# Side-chain swaps in a nanobody against a type VI secretion protein

The target is a type VI secretion protein from Alcaligenaceae, possibly just one domain of it. The binding site is a mostly helical surface.

Target sequence: MKQPVRISFVFLFAALAACTSAPSPQAADALQQVRDEYAASQFGAVARTVATSDALATAPTPMRVEALKLQAFSYCVIGYRQLCEDSFARILQLQPSFELAPNETGHPQWGPAFRSAKAAQVH

Starting nanobody: QVQLVESGGGLVQAGGSLRLSCAASGNLPKYFEIGWYRQTPGSQRELVATIFAGNTNYAGNTNYVDSVKGRFTISGDNAKNTVYLQMSSLKPEDTAVYYCNLLFFGGSGYSAYDYWGQGTQVTVSS

Here is the predicted structure of the unmutated complex.
């Protein structure tokens, strides 16, 4: 009896191997552009780059979460509270355990927006 | 269901000025970005400037490509659903078809839809 046990192990390993793929260079470049735009206070550009980047939309979850966080911060700073909350809601759909860093939670605009999005996700 | 109509293009001498208008109509979303793009034959459309539109904050949320900073100003009139591109110190390399774009933001992050106008020609003679 040589065949059935080996087939099961190969199937399981193939599924696990898909989780180790490196992010595309295009996704890394797009995330770096988002970071650079945010650092330059180009908040409209941040929002646009995140909203229109196919590479970020298919990137690994940690990269997508960072991009959406910078988008939420940007929306809140330029006064689009509902878009800010929507971006946080998307983060919480991807990563329900997400928390703002301790130095981020006290911000007068995105702090309350994040708490509102988090409260809506409890239901 | 959104319509965009550009106007204000034409022929102008180098160093001159033009003002482009983009009037948006139809079933407009609550939040959107309006941008001006330009295109020369054989090239891709190039972003020129963008402005966010929505709720209570329209003006002041702008972005420009480096080649037009200090020369072009984008502004909006929420009451008229119209965005303007004031172009000054025009150069022959600004010659292009200028397109208005509306980018619709629906929900979180990665869902964006866009609408385009038909374009208006700007020609800057040397």
């Amino acid at each position: 009896m040589k065949q059935p046990v080996r087939i099961s192990f190969v199937f399981l390993f193939a599924a696990l191997a898909a989780c180790t793929s490196a992010p595309s260079p295009q996704a890394a470049d797009a995330l770096q552009q988002v970071r650079d735009e945010y650092a330059a206070s180009q908040f409209g550009a941040v929002a646009r780059t995140v909203a229109t980047s196919d590479a970020l939309a298919t990137a690994p979850t940690p990269m997508r979460v960072e991009a959406l966080k910078l988008q939420a911060f940007s929306y809140c700073v330029i006064g689009y509270r509902q878009l800010c909350e929507d971006s946080f809601a998307r983060i919480l759909q991807l990563q329900p355990s997400f928390e703002l860093a301790p130095n981020e939670t006290g911000h007068p605009q995105w702090g309350p927006a994040f708490r509102s999005a988090k409260a809506a996700q409890v239901h | 269901q959104v319509q965009l109509v550009e106007s204000g293009g034409g022929l102008v001498q180098a160093g001159g000025s033009l003002r482009l208008s983009c009037a948006a109509s139809g079933n407009l979303p609550k939040y959107f970005e309006i941008g001006w793009y330009r295109q020369t034959p054989g090239s891709q459309r190039e972003l020129v400037a963008t402005i966010f539109a929505g709720n209570t904050n329209y003006a002041g949320n702008t972005n420009y490509v480096d080649s037009v900073k200090g020369r072009f100003t984008i502004s909006g009139d929420n009451a008229k659903n119209t965005v303007y591109l004031q172009m000054s110190s025009l150069k022959p390399e600004d010659t292009a078809v200028y397109y208005c774009n509306l980018l619709f933001f629906g929900g979180s992050g990665y869902s964006a839809y866009d609408y385009w106008g038909q374009g208006t020609q700007v020609t800057v003679s040397s």

All structures and binding outcomes here are computed, with no experiment behind them.

Numbering runs sequentially along each chain rather than following an antibody scheme, and residues are the binder's unless labelled as the target's. Each trial modifies the template, the best design so far.

## Trial 1: p.Phe104Met/p.Tyr110Phe

Q: In CDR3, Phe104 has no steady contact. Tyr110 packs against target Val50, Leu56, Ala57 and Leu68 and hydrogen-bonds to the backbone of target Arg64. Is the variant a stronger predicted binder than the template?

A: Yes, stronger, and it becomes the template. Met104 makes no steady contact. Phe110 loses the hydrogen bond but extends its packing to target Arg64 and Ala67, so this greasy patch may prefer a plain ring. Thr50 replaces Tyr37 in hydrogen-bonding to target Arg48.

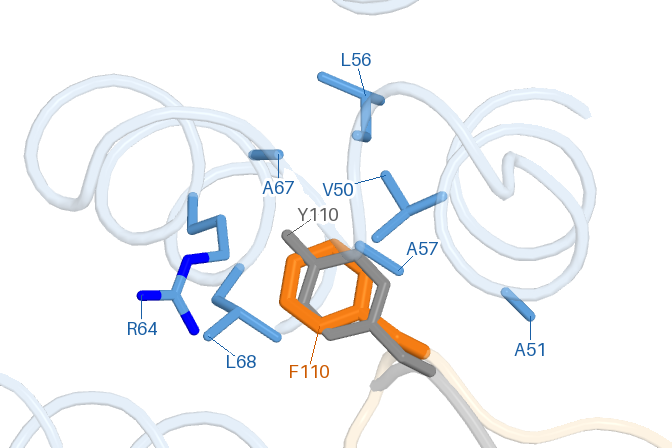
p.Tyr110Phe beside target Val50, Leu56, Arg64 and Leu68, with the old side chain gray, the new orange and target residues blue. Each close-up shows one of several predicted models, with close polar atoms joined by dashes; the discussion ignores those that don't recur across predictions.

## Trial 2: p.Ile34Thr/p.Ser108Lys

Q: Ile34 in CDR1 has no steady contact, while Ser108 in CDR3 grazes target Leu68 and Arg90. True or false: the variant is predicted to outperform the template.

A: True, and both swaps carry forward. Thr34 gains no contact and Lys108 only brushes target Arg90, leaving the improvement unexplained.

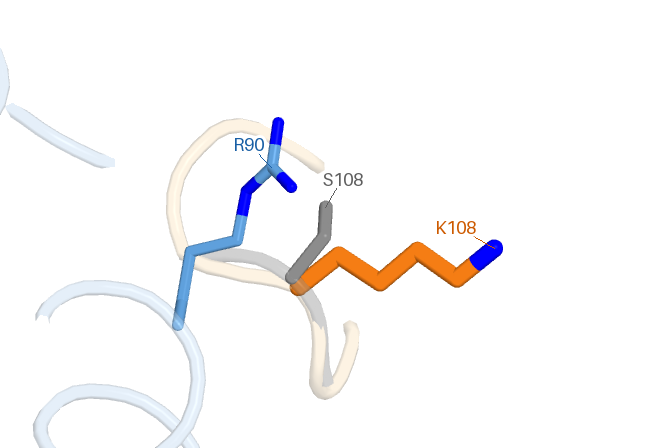
p.Ser108Lys near target Arg90.

## Trial 3: p.Leu28Ile/p.Pro29Ser/p.Phe32Asn/p.Leu103Phe

Q: In CDR1, Leu28 and Pro29 lack steady contacts, and Phe32's backbone hydrogen-bonds to target Tyr80. Leu103 in CDR3 rests on target Arg48 and Thr52. Should these swaps be avoided?

A: No, they greatly boost predicted binding and enter the template. All four positions keep their contact patterns, while Asn101 gains a hydrogen bond to target Arg48. Phe103's ring may suit that arginine's flat, charged end, though no single swap can be credited.

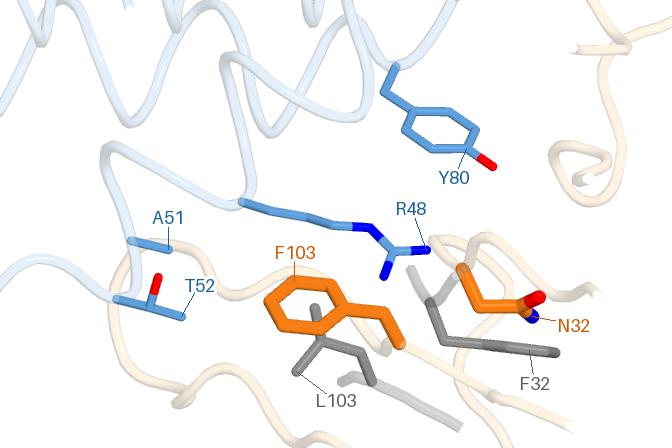
p.Leu103Phe/p.Phe32Asn with target Arg48, Thr52 and Tyr80.

## Trial 4: p.Asn55Phe/p.Asn101Tyr/p.Phe105Trp/p.Gly107His

Q: Asn55 in CDR2 has no steady contact. In CDR3, Asn101 hydrogen-bonds to target Arg48, Phe105 packs against target Ala47, Tyr75 and Tyr80, and Gly107 skims target Leu83 and Asp86. Is stronger binding predicted?

A: No, much weaker. Trp105 adds contact with target Gly44 and a hydrogen bond to target Tyr75, but the other three new residues hold nothing steadily. The pose shifts, and Tyr58 leaves target Phe43 and Val77. The extra bulk may displace the binder.

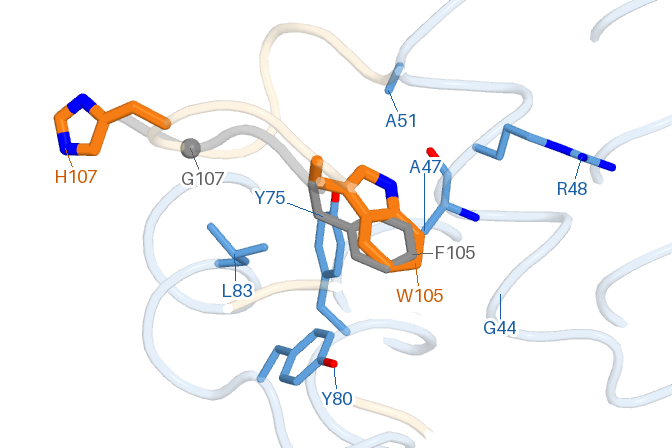
p.Phe105Trp/p.Gly107His near target Ala47, Tyr75, Tyr80 and Leu83.

## Trial 5: p.Tyr31Met/p.Tyr58Ala/p.Phe103Asp/p.Phe105Tyr

Q: Tyr31 in CDR1 lies against target Tyr80 and Leu83, and Tyr58 in CDR2 against target Phe43, Val77 and Ile78. Phe103 covers target Arg48 and Thr52; Phe105 meets target Ala47, Tyr75 and Tyr80. True or false: modelled binding improves.

A: False, it falls sharply, and no reliable pose emerges. Removing three contacting rings probably sacrifices too much packing.

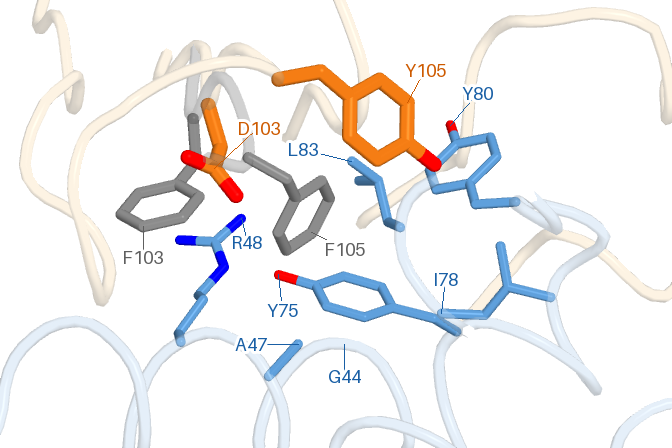
p.Phe105Tyr/p.Phe103Asp laid onto the earlier pose, near target Arg48, Tyr75 and Tyr80.

## Trial 6: p.Tyr31Phe/p.Phe52Arg

Q: Tyr31 touches target Tyr80 and Leu83, while Phe52 in CDR2 sits against target Gly44, Ile78 and Tyr80. Should this pair be avoided?

A: Yes, predicted binding drops steeply. Phe31 keeps its partners and adds target Gln82, but Arg52 retains only target Ile78, and Tyr58 loses target Phe43. A flexible, charged chain likely fills this nonpolar spot poorly.

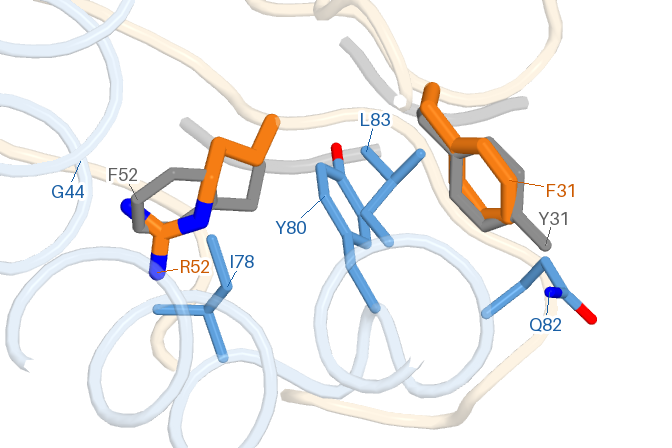
p.Tyr31Phe/p.Phe52Arg with target Gly44, Ile78, Tyr80 and Leu83.

## Trial 7: p.Lys30Tyr/p.Phe52Val

Q: Lys30 in CDR1 grazes target Tyr80, and Phe52 contacts target Gly44, Ile78 and Tyr80. Is this variant a stronger predicted binder?

A: No, far weaker, despite a new salt bridge from Asp114 to target Arg48. Tyr30 still only grazes. Val52 loses target Gly44, and Tyr58 loses target Phe43 and Val77, suggesting that valine is too small to support this region.

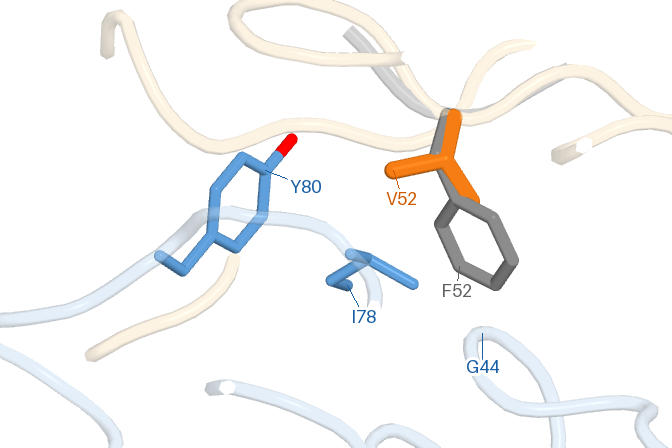
p.Phe52Val near target Gly44, Ile78 and Tyr80, with the old binder laid onto the new pose.

## Trial 8: p.Thr34Ile/p.Gly54Arg/p.Phe103Leu/p.Phe105Tyr

Q: Thr34 and CDR2's Gly54 have no steady contacts. Phe103 rests on target Arg48 and Thr52, and Phe105 on target Ala47, Tyr75 and Tyr80. True or false: the variant should outperform the template in the model.

A: False, it underperforms badly and has no dependable pose. Two swaps undo earlier changes, and Tyr105's hydroxyl or Arg54's bulk may fit poorly, but the causes cannot be separated.

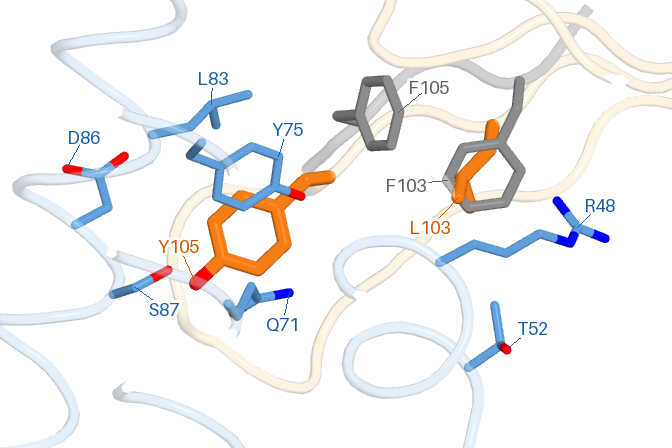
p.Phe105Tyr/p.Phe103Leu near target Arg48, Thr52, Tyr75 and Leu83.

## Trial 9: p.Tyr31Arg/p.Tyr58Met

Q: Tyr31 leans on target Tyr80 and Leu83, and Tyr58 on target Phe43, Val77 and Ile78. Should these swaps be avoided?

A: Yes, expected binding is much lower. Arg31 keeps both partners and adds target Gln82, but Met58 makes no steady contact. That hydrophobic patch may need a broad ring.

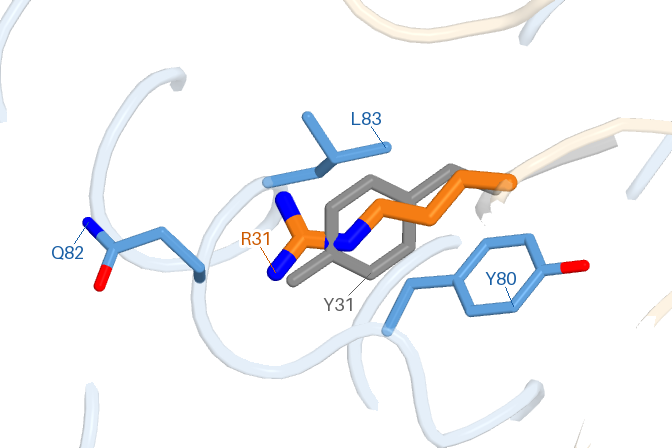
p.Tyr31Arg beside target Tyr80, Gln82 and Leu83.

## Trial 10: p.Ser29Pro/p.Phe103Leu

Q: Ser29 has no steady contact, and Phe103 packs against target Arg48 and Thr52. Does restoring both starting residues strengthen predicted binding?

A: No, it weakens it greatly. Pro29 holds nothing and Leu103 keeps both partners, so the contacts offer no explanation. Serine's flexibility, phenylalanine's ring, or both may matter.

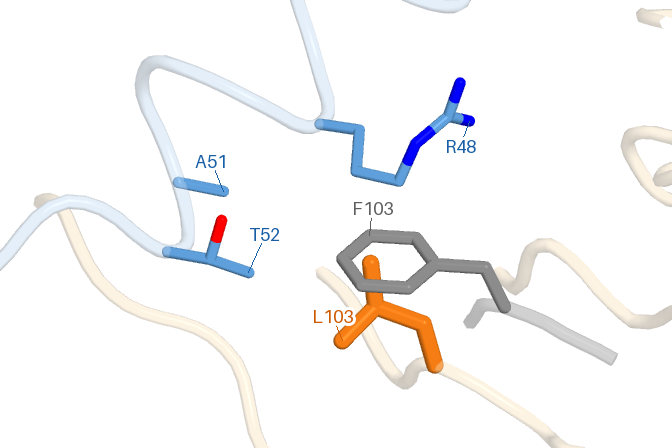
p.Phe103Leu beside target Arg48, Ala51 and Thr52.

## Trial 11: p.Tyr58Ser/p.Phe105Leu

Q: Tyr58 covers target Phe43, Val77 and Ile78, while Phe105 meets target Ala47, Tyr75 and Tyr80. True or false: the variant is expected to beat the template.

A: False, it falls far behind, with no trustworthy pose. The smaller side chains probably leave two hydrophobic patches underfilled.

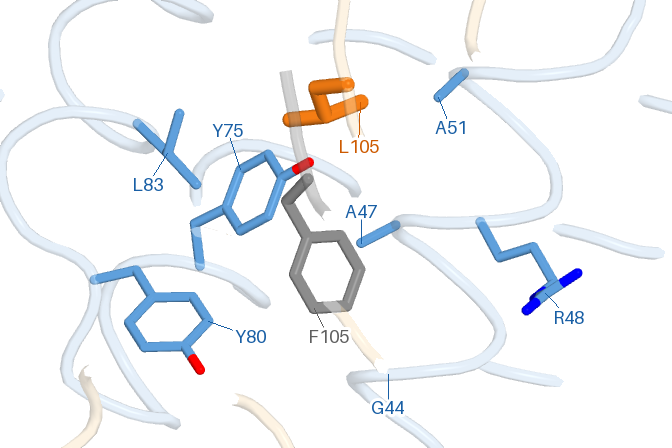
p.Phe105Leu near target Ala47, Tyr75 and Tyr80.

## Trial 12: p.Tyr31Trp/p.Asn101His

Q: Tyr31 contacts target Tyr80 and Leu83, and Asn101 hydrogen-bonds to target Arg48. Should this pair be avoided?

A: Yes, predicted binding plunges and the pose is uncertain. Tryptophan may crowd its neighbours, or histidine may fail to reproduce asparagine's hydrogen bond.

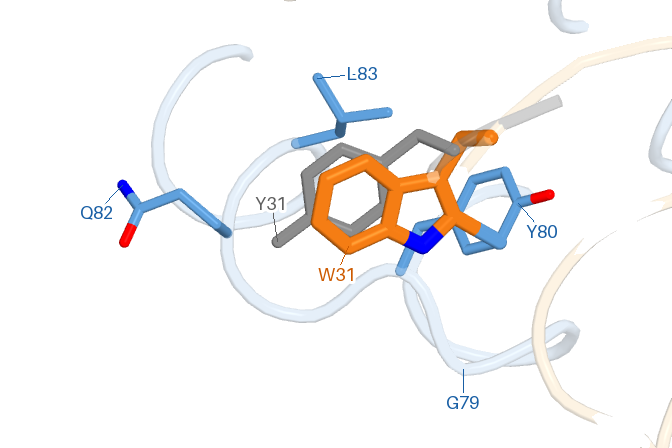
p.Tyr31Trp near target Tyr80, Gln82 and Leu83.

## Trial 13: p.Phe52Val/p.Phe103Tyr

Q: Phe52 touches target Gly44, Ile78 and Tyr80; Phe103 touches target Arg48 and Thr52. Is the variant a stronger modelled binder?

A: No, weaker. Tyr103 keeps both partners, but Val52 holds only target Tyr80, and Tyr58 loses target Val77. New bonds from Asn63 to target Gln42 and Asp114 to target Arg48 apparently cannot offset the lost packing.

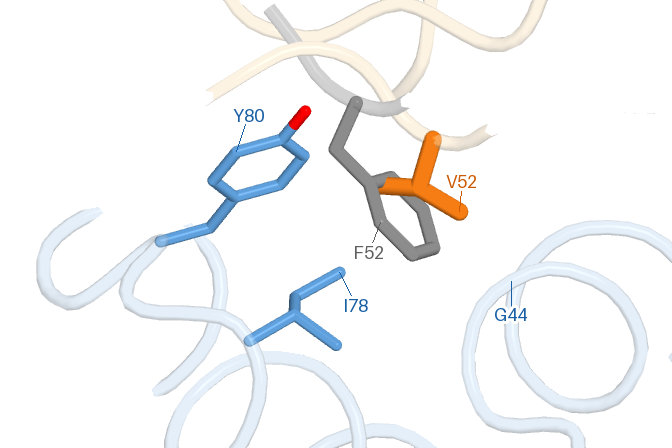
p.Phe52Val beside target Gly44, Ile78 and Tyr80.

## Trial 14: p.Tyr31Asp/p.Asn55Glu/p.Gly107Lys/p.Phe110Leu

Q: Tyr31 rests on target Tyr80 and Leu83, and Asn55 has no steady contact. Gly107 skims target Leu83 and Asp86, while Phe110 now packs against target Leu83. True or false: the variant is predicted to outperform the template.

A: False, it does far worse and lacks a convincing pose. Removing both rings around target Leu83 while adding three charges plausibly disrupts nonpolar packing.

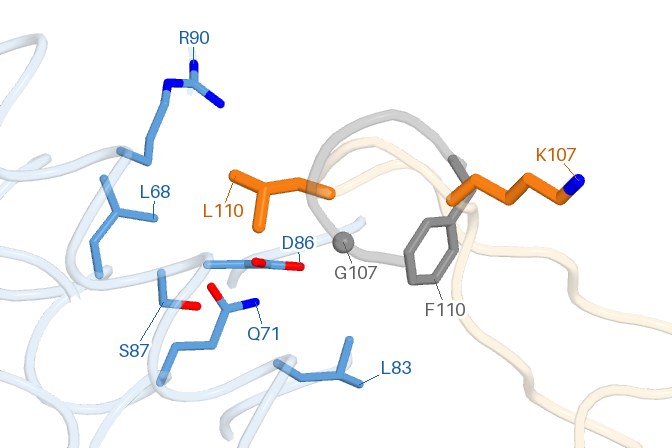
p.Phe110Leu/p.Gly107Lys laid onto the earlier pose, near target Leu83, Asp86 and Arg90.

## Trial 15: p.Glu33Asp/p.Phe103Glu

Q: Glu33 in CDR1 forms a salt bridge with target Arg48, and Phe103 packs against that arginine and target Thr52. Should these swaps be avoided?

A: Yes, computed binding drops heavily, leaving no reliable pose. Although both acids complement arginine's charge, Asp33 may be too short to reach, and Glu103 gives up the ring's packing surface.

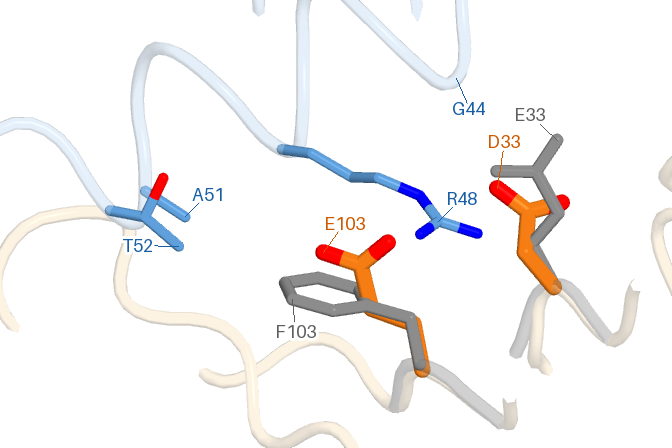
p.Phe103Glu/p.Glu33Asp laid onto the earlier pose, near target Arg48 and Thr52.

## Trial 16: p.Tyr31Lys/p.Glu33Asp/p.Ala53Gly/p.Ala112Tyr

Q: Tyr31 contacts target Tyr80 and Leu83, and Glu33 pairs with target Arg48. Ala53 in CDR2 makes a backbone hydrogen bond to target Tyr80, while Ala112 in CDR3 brushes target Ala51. Is stronger binding predicted?

A: No, far weaker, and the pose is unresolved. A lost ring, a shortened acid, a looser backbone and added bulk could each contribute.

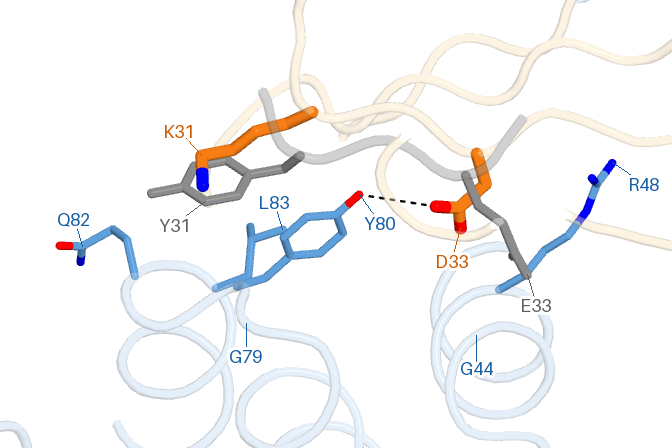
p.Tyr31Lys/p.Glu33Asp near target Arg48, Tyr80 and Leu83.

## What the predictions favor

The best design is the template from trial 3, which carries the swaps of the first three trials. Its modelled interface is confident, and its predicted binding far exceeds the starting design's.

Final nanobody: QVQLVESGGGLVQAGGSLRLSCAASGNISKYNETGWYRQTPGSQRELVATIFAGNTNYAGNTNYVDSVKGRFTISGDNAKNTVYLQMSSLKPEDTAVYYCNLFMFGGKGFSAYDYWGQGTQVTVSS

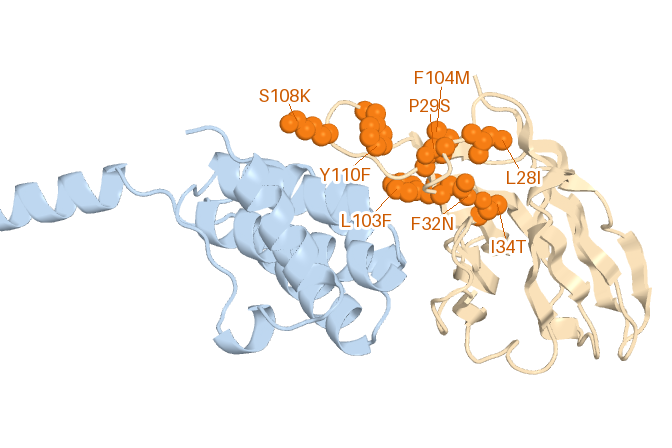
The final complex, with the target pale blue, the binder pale orange and side chains that differ from the start as orange spheres.

The predictions favor aromatic rings across the target's hydrophobic surface: Phe52 and Tyr58 around target Ile78, Tyr31 and Phe105 around target Tyr80, and Phe110 against target Leu83. Backbone hydrogen bonds join Asn32 and Ala53 to target Tyr80, and Lys108 to target Asp86.

Target Arg48 appears best served by three kinds of partner together: a long acid at 33, a small hydrogen-bonding amide at 101 and a ring at 103.

Because swaps always come in groups, these preferences remain inferences. The modelled results argue against shrinking or charging the contacting rings, enlarging positions 31 or 105 to tryptophan, shortening Glu33, and replacing Asn101 with a ring. New polar contacts do not appear to compensate for lost aromatic packing.